Q: The target is a RidA family protein from Micrococcaceae: MSTSTGLSNIDVAGMTTDQSPFPSATRAGDFIFVSGQVSKDENKVLVGEGDIYAQTVQTLKNLEKVLAAYNLTLASVATTTVYINDAAMAGEYNRAWVDTFAGHRPSRATIVAPLLNDKLLVEVQATAWAGK

The starting design is an 84-residue minibinder: GPGGDGRPMTAAELSALYDAFVPVYRNMRQPGPTPEQQARLEALYLQFIEFRRSNDNAHLDEFLAEARALVAEIERERREREAQ

Where do they meet?

A: At a mostly helical site. The binder's first helix lies against target Tyr53, Val57 and Lys61, while its second reaches Asp99 and Thr100. Every structure and effect on binding described here is computed, not measured. Each round is compared with the parent, the best design so far.

Q: Which better describes the S15A variant: stronger than the parent, or weaker?

A: Weaker, by prediction. Ser15, in the binder's first helix, hydrogen-bonds to target Lys61. Alanine lacks the hydroxyl, which may matter here, but the variant has no reliable pose to confirm that.

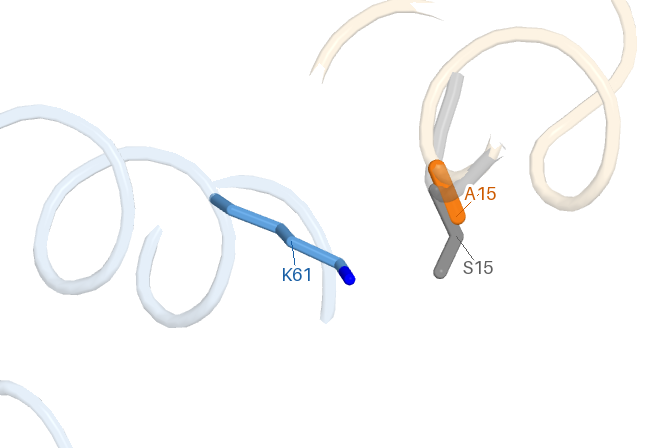
S15A near target Lys61, with the old side chain gray, the new one orange and target residues blue. In every panel, a dashed line is a polar contact in that particular model; the text follows the consensus of the predictions, so the two can differ.

Q: Which direction does binding move with L14D?

A: Downward, in the prediction. First-helix Leu14 only grazes target Glu64. The variant's placement is uncertain, but aspartate would plausibly repel that glutamate.

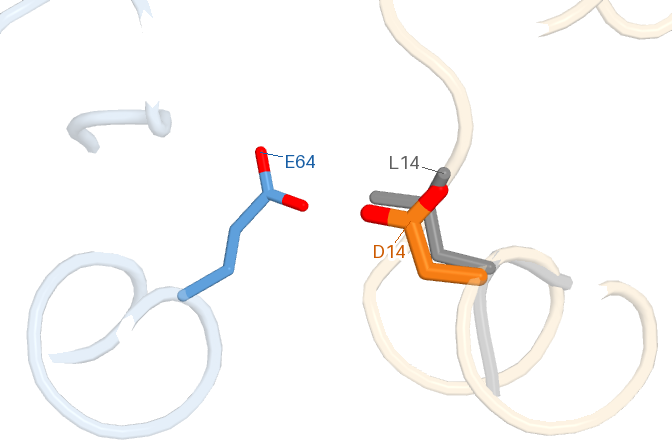
L14D overlaid on the parent's pose, beside target Glu64.

Q: Do F48P and R53W together make this a weaker binder?

A: Yes, it is predicted weaker. On the second helix, Phe48 brushes target Asp99 and Arg53 brushes Ala102. No dependable complex emerges. Proline may disrupt the helix, though neither replacement is tested alone.

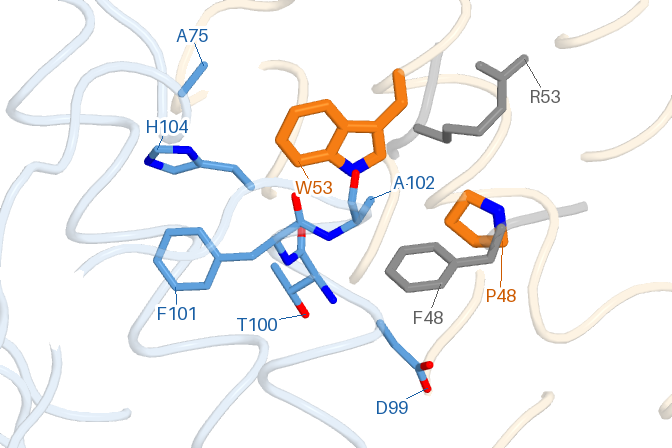
F48P and R53W on the parent's pose, near target Asp99, Thr100 and Ala102.

Q: Give me a call on S15P: keep, cut, or indifferent?

A: Cut; predicted binding worsens, and the pose is unresolved. Like alanine, proline removes the hydroxyl that reaches target Lys61, and it may also distort the first helix.

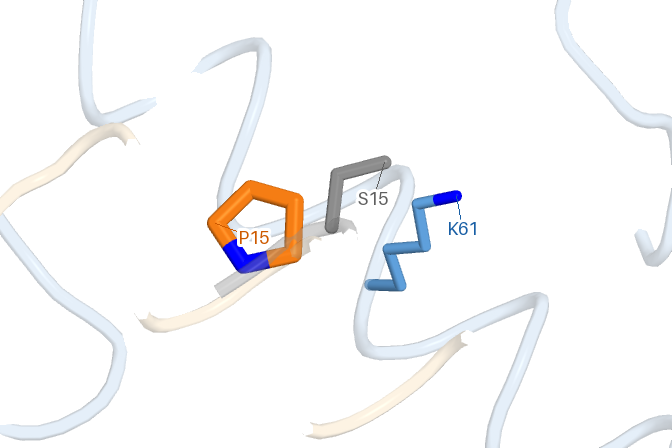
S15P beside target Lys61.

Q: Which direction does affinity move with Y18E?

A: Computed affinity falls. First-helix Tyr18 rests against target Val57, Lys61 and Thr100 and hydrogen-bonds to Glu64. The new contacts are unclear, but glutamate probably sacrifices the ring's packing and brings like charges together.

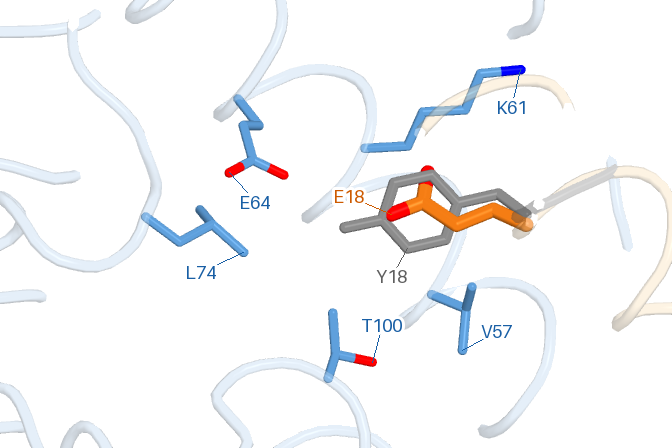
Y18E on the parent's pose, among target Val57, Lys61, Glu64 and Thr100.

Q: Is the variant with Y25T and R52E stronger or weaker?

A: Weaker, as modelled. First-helix Tyr25 lies against target Tyr53 and Arg95 and hydrogen-bonds to Glu92 and Arg95. Second-helix Arg52 forms a salt bridge with target Glu64 and a hydrogen bond to the Thr100 backbone. The variant cannot be placed reliably; the lost ring, the reversed charge or both could be responsible.

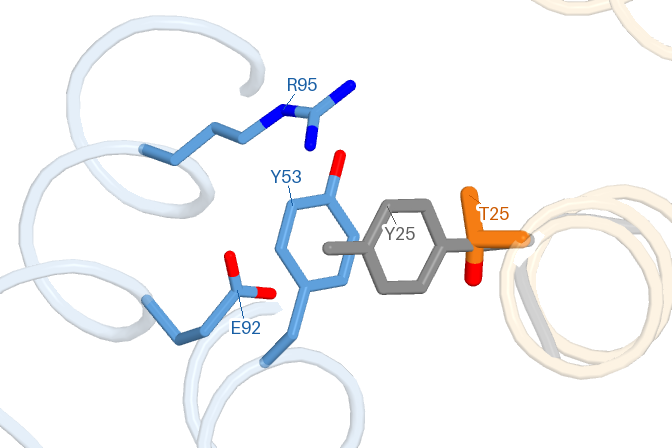
Y25T on the parent's pose, near target Tyr53, Glu92 and Arg95.

Q: Does D19L weaken binding?

A: Yes, by prediction. First-helix Asp19 forms a salt bridge with target Lys61. Leucine has no charge to offer, a likely explanation, although its position is uncertain.

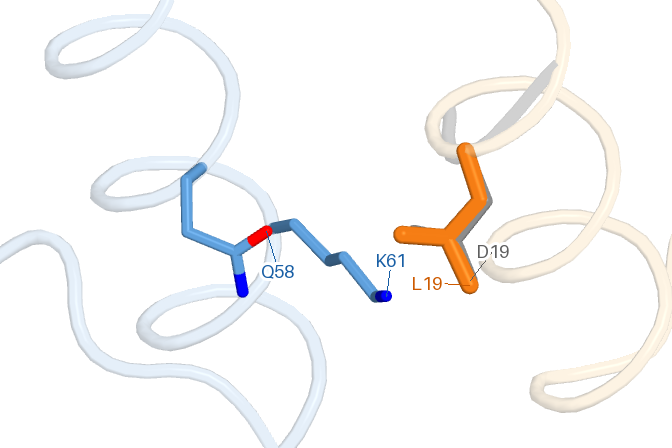
D19L on the parent's pose, beside target Gln58 and Lys61.

Q: Keep, cut, or indifferent on Y25F?

A: Cut; modelled binding worsens, with no trustworthy pose. Phenylalanine retains the ring of binder Tyr25 but lacks its hydroxyl, suggesting that the hydrogen bonds to target Glu92 and Arg95 matter.

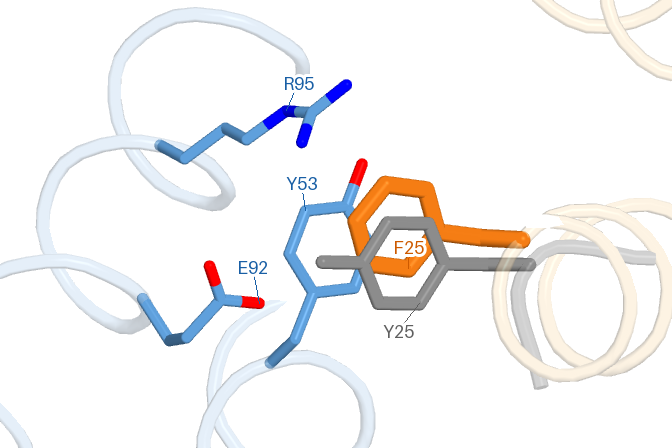
Y25F among target Tyr53, Glu92 and Arg95.

Q: Which way does affinity move with Y18F and V22I?

A: Upward, as computed, and this becomes the parent. Binder Phe18 still packs against target Val57, Lys61 and Thr100 but gives up the hydrogen bond to Glu64. One turn along the helix, Ile22 keeps valine's contact with target Val57 and adds Val47 and Gln58. Broader packing may explain the gain, but the credit belongs to the pair.

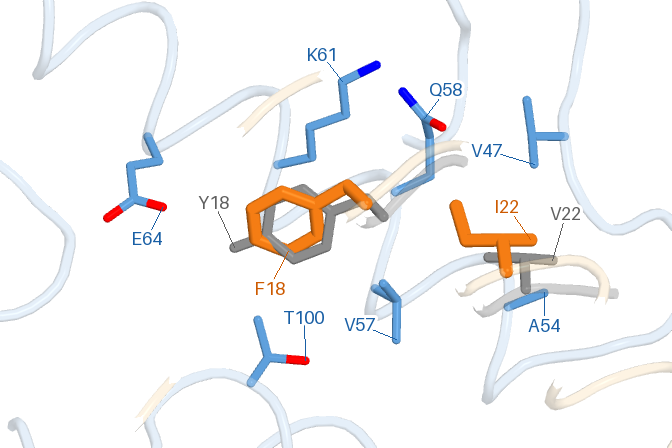
Y18F and V22I near target Val47, Val57, Gln58, Lys61 and Thr100.

Q: Is the R52F variant stronger than this parent, or weaker?

A: Far weaker, by prediction, and its placement is unsettled. Phenylalanine cannot reproduce binder Arg52's bonds to target Glu64 and the Thr100 backbone, so this spot seems to need a long hydrogen-bond donor.

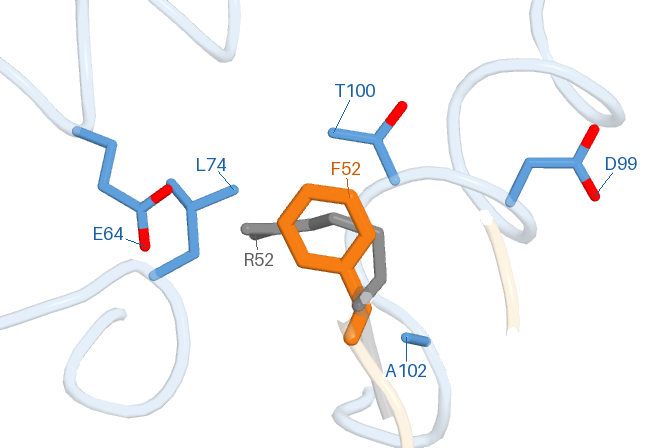
R52F on the parent's pose, near target Glu64 and Thr100.

Q: Which direction does binding move with D19E?

A: Sharply downward, in the model. Glutamate keeps the charge that pairs binder Asp19 with target Lys61 but is one carbon longer. Reach may therefore matter, though no reliable structure shows why.

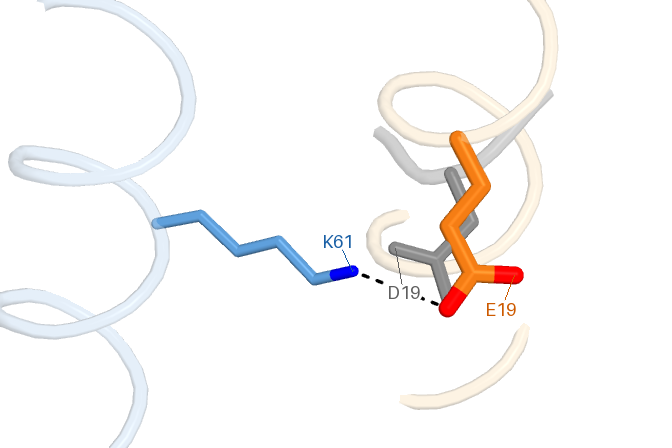
D19E beside target Lys61.

Q: Do F18W and I49R make a weaker binder?

A: Yes, predicted binding is much weaker. Binder Phe18 sits against target Val57, Lys61 and Thr100, and second-helix Ile49 against Asp99. Tryptophan may be too bulky, or arginine may pack poorly; with both changed and the pose uncertain, the cause stays open.

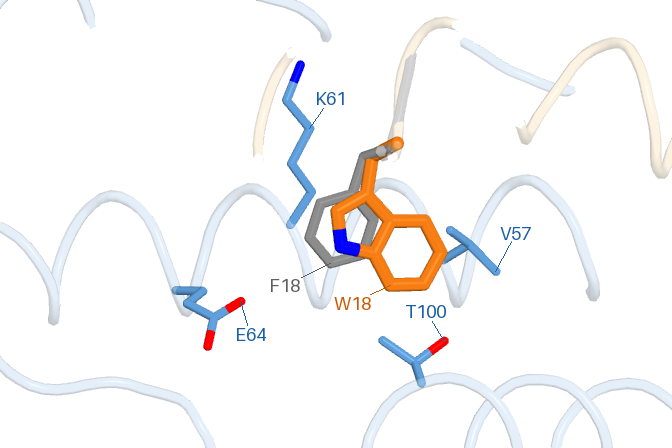
F18W on the parent's pose, among target Val57, Lys61, Glu64 and Thr100.

Q: What is the call on F18Y with R52M?

A: Cut; computed binding worsens greatly, leaving no convincing pose. Tyrosine restores the binder's original ring, while methionine cannot make Arg52's polar contacts with target Glu64 and Thr100. That loss echoes R52F, but either replacement could contribute.

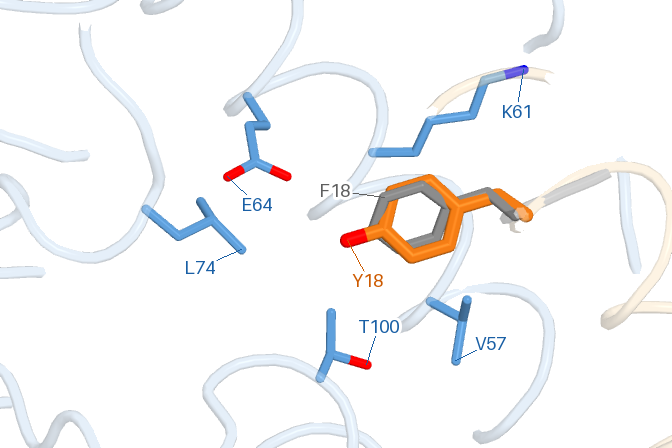
F18Y on the parent's pose, near target Val57, Lys61, Glu64 and Thr100.

Q: Where does affinity go with F18E and R26D?

A: Steeply downward, by prediction. The binder loses its ring against target Val57, Lys61 and Thr100, and first-helix Arg26, which skims target Asp51, turns acidic. The new arrangement is unknown, but lost packing and charge repulsion are both plausible.

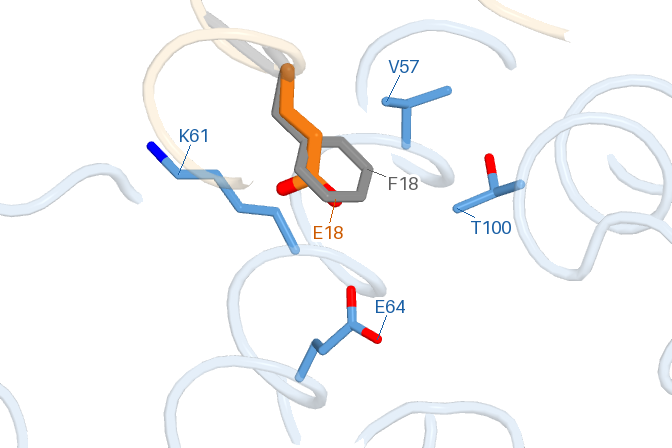
F18E on the parent's pose, among target Val57, Lys61, Glu64 and Thr100.

Q: Which describes the L14R variant: stronger or weaker?

A: Far stronger, as predicted, making it the new parent. Where leucine hardly reaches target Glu64, Arg14 packs against it and forms a salt bridge. Alongside L14D, this suggests that complementary charge matters here. Elsewhere, binder Arg26 settles against target Gly48 and Ala54, and binder Ser15 loses its hydrogen bond to Lys61, so that bond appears dispensable in this design.

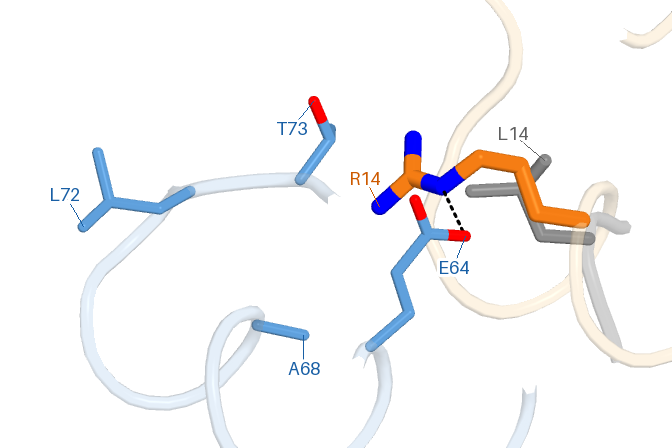
L14R near target Glu64, Ala68, Leu72 and Thr73.

Q: Which direction does binding move with R26I?

A: Upward, in the prediction, so it is carried forward. Binder Arg26 contacts target Gly48 and Ala54 and forms a salt bridge with Asp51; isoleucine retains only Ala54. Binder Tyr25 gains packing against target Asp51, and binder Tyr45 trades packing against Asp99 for a hydrogen bond to Arg95. Binder Ile22 loses target Val47, and Arg52 its salt bridge with Glu64. A nonpolar side chain may suit Ala54, but these mixed changes do not clearly explain the gain.

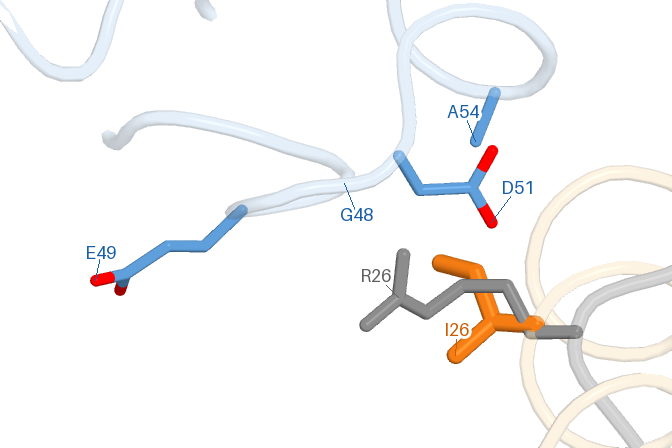
R26I near target Gly48, Glu49, Asp51 and Ala54.

Q: Which design comes out best overall?

A: The one carrying L14R, Y18F, V22I and R26I, predicted to bind far better than the start: GPGGDGRPMTAAERSALFDAFIPVYINMRQPGPTPEQQARLEALYLQFIEFRRSNDNAHLDEFLAEARALVAEIERERREREAQ

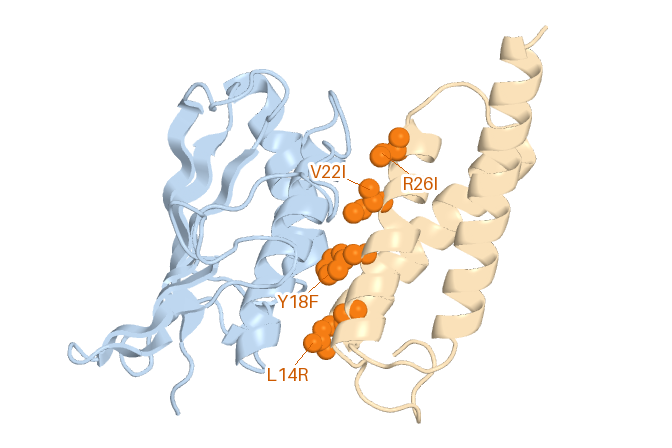
The whole final complex, with the target pale blue, the binder pale orange and side chains that differ from the start as orange spheres.

Q: What does this target want from a binder?

A: The predictions favor a nonpolar strip along the first helix: Phe18 and Ile22 around target Val57, Phe21 against Tyr53, and Ile26 against Ala54. Polar partners flank it, with a positive Arg14 for target Glu64, a short acidic Asp19 for Lys61, and the hydroxyl of Tyr25 for Glu92 and Arg95. On the second helix, the favored design has Tyr45 and Ile49 at target Asp99, and Arg52 donating a hydrogen bond to the Thr100 backbone.

They disfavor acids at binder positions 14 and 18, near target Glu64, as well as a longer or uncharged residue at 19, phenylalanine at 25 or 52, and alanine at 15. Both variants with proline in these helices also fare worse. Even conservative replacements deserve care, since one extra carbon or one missing hydroxyl can lower predicted binding.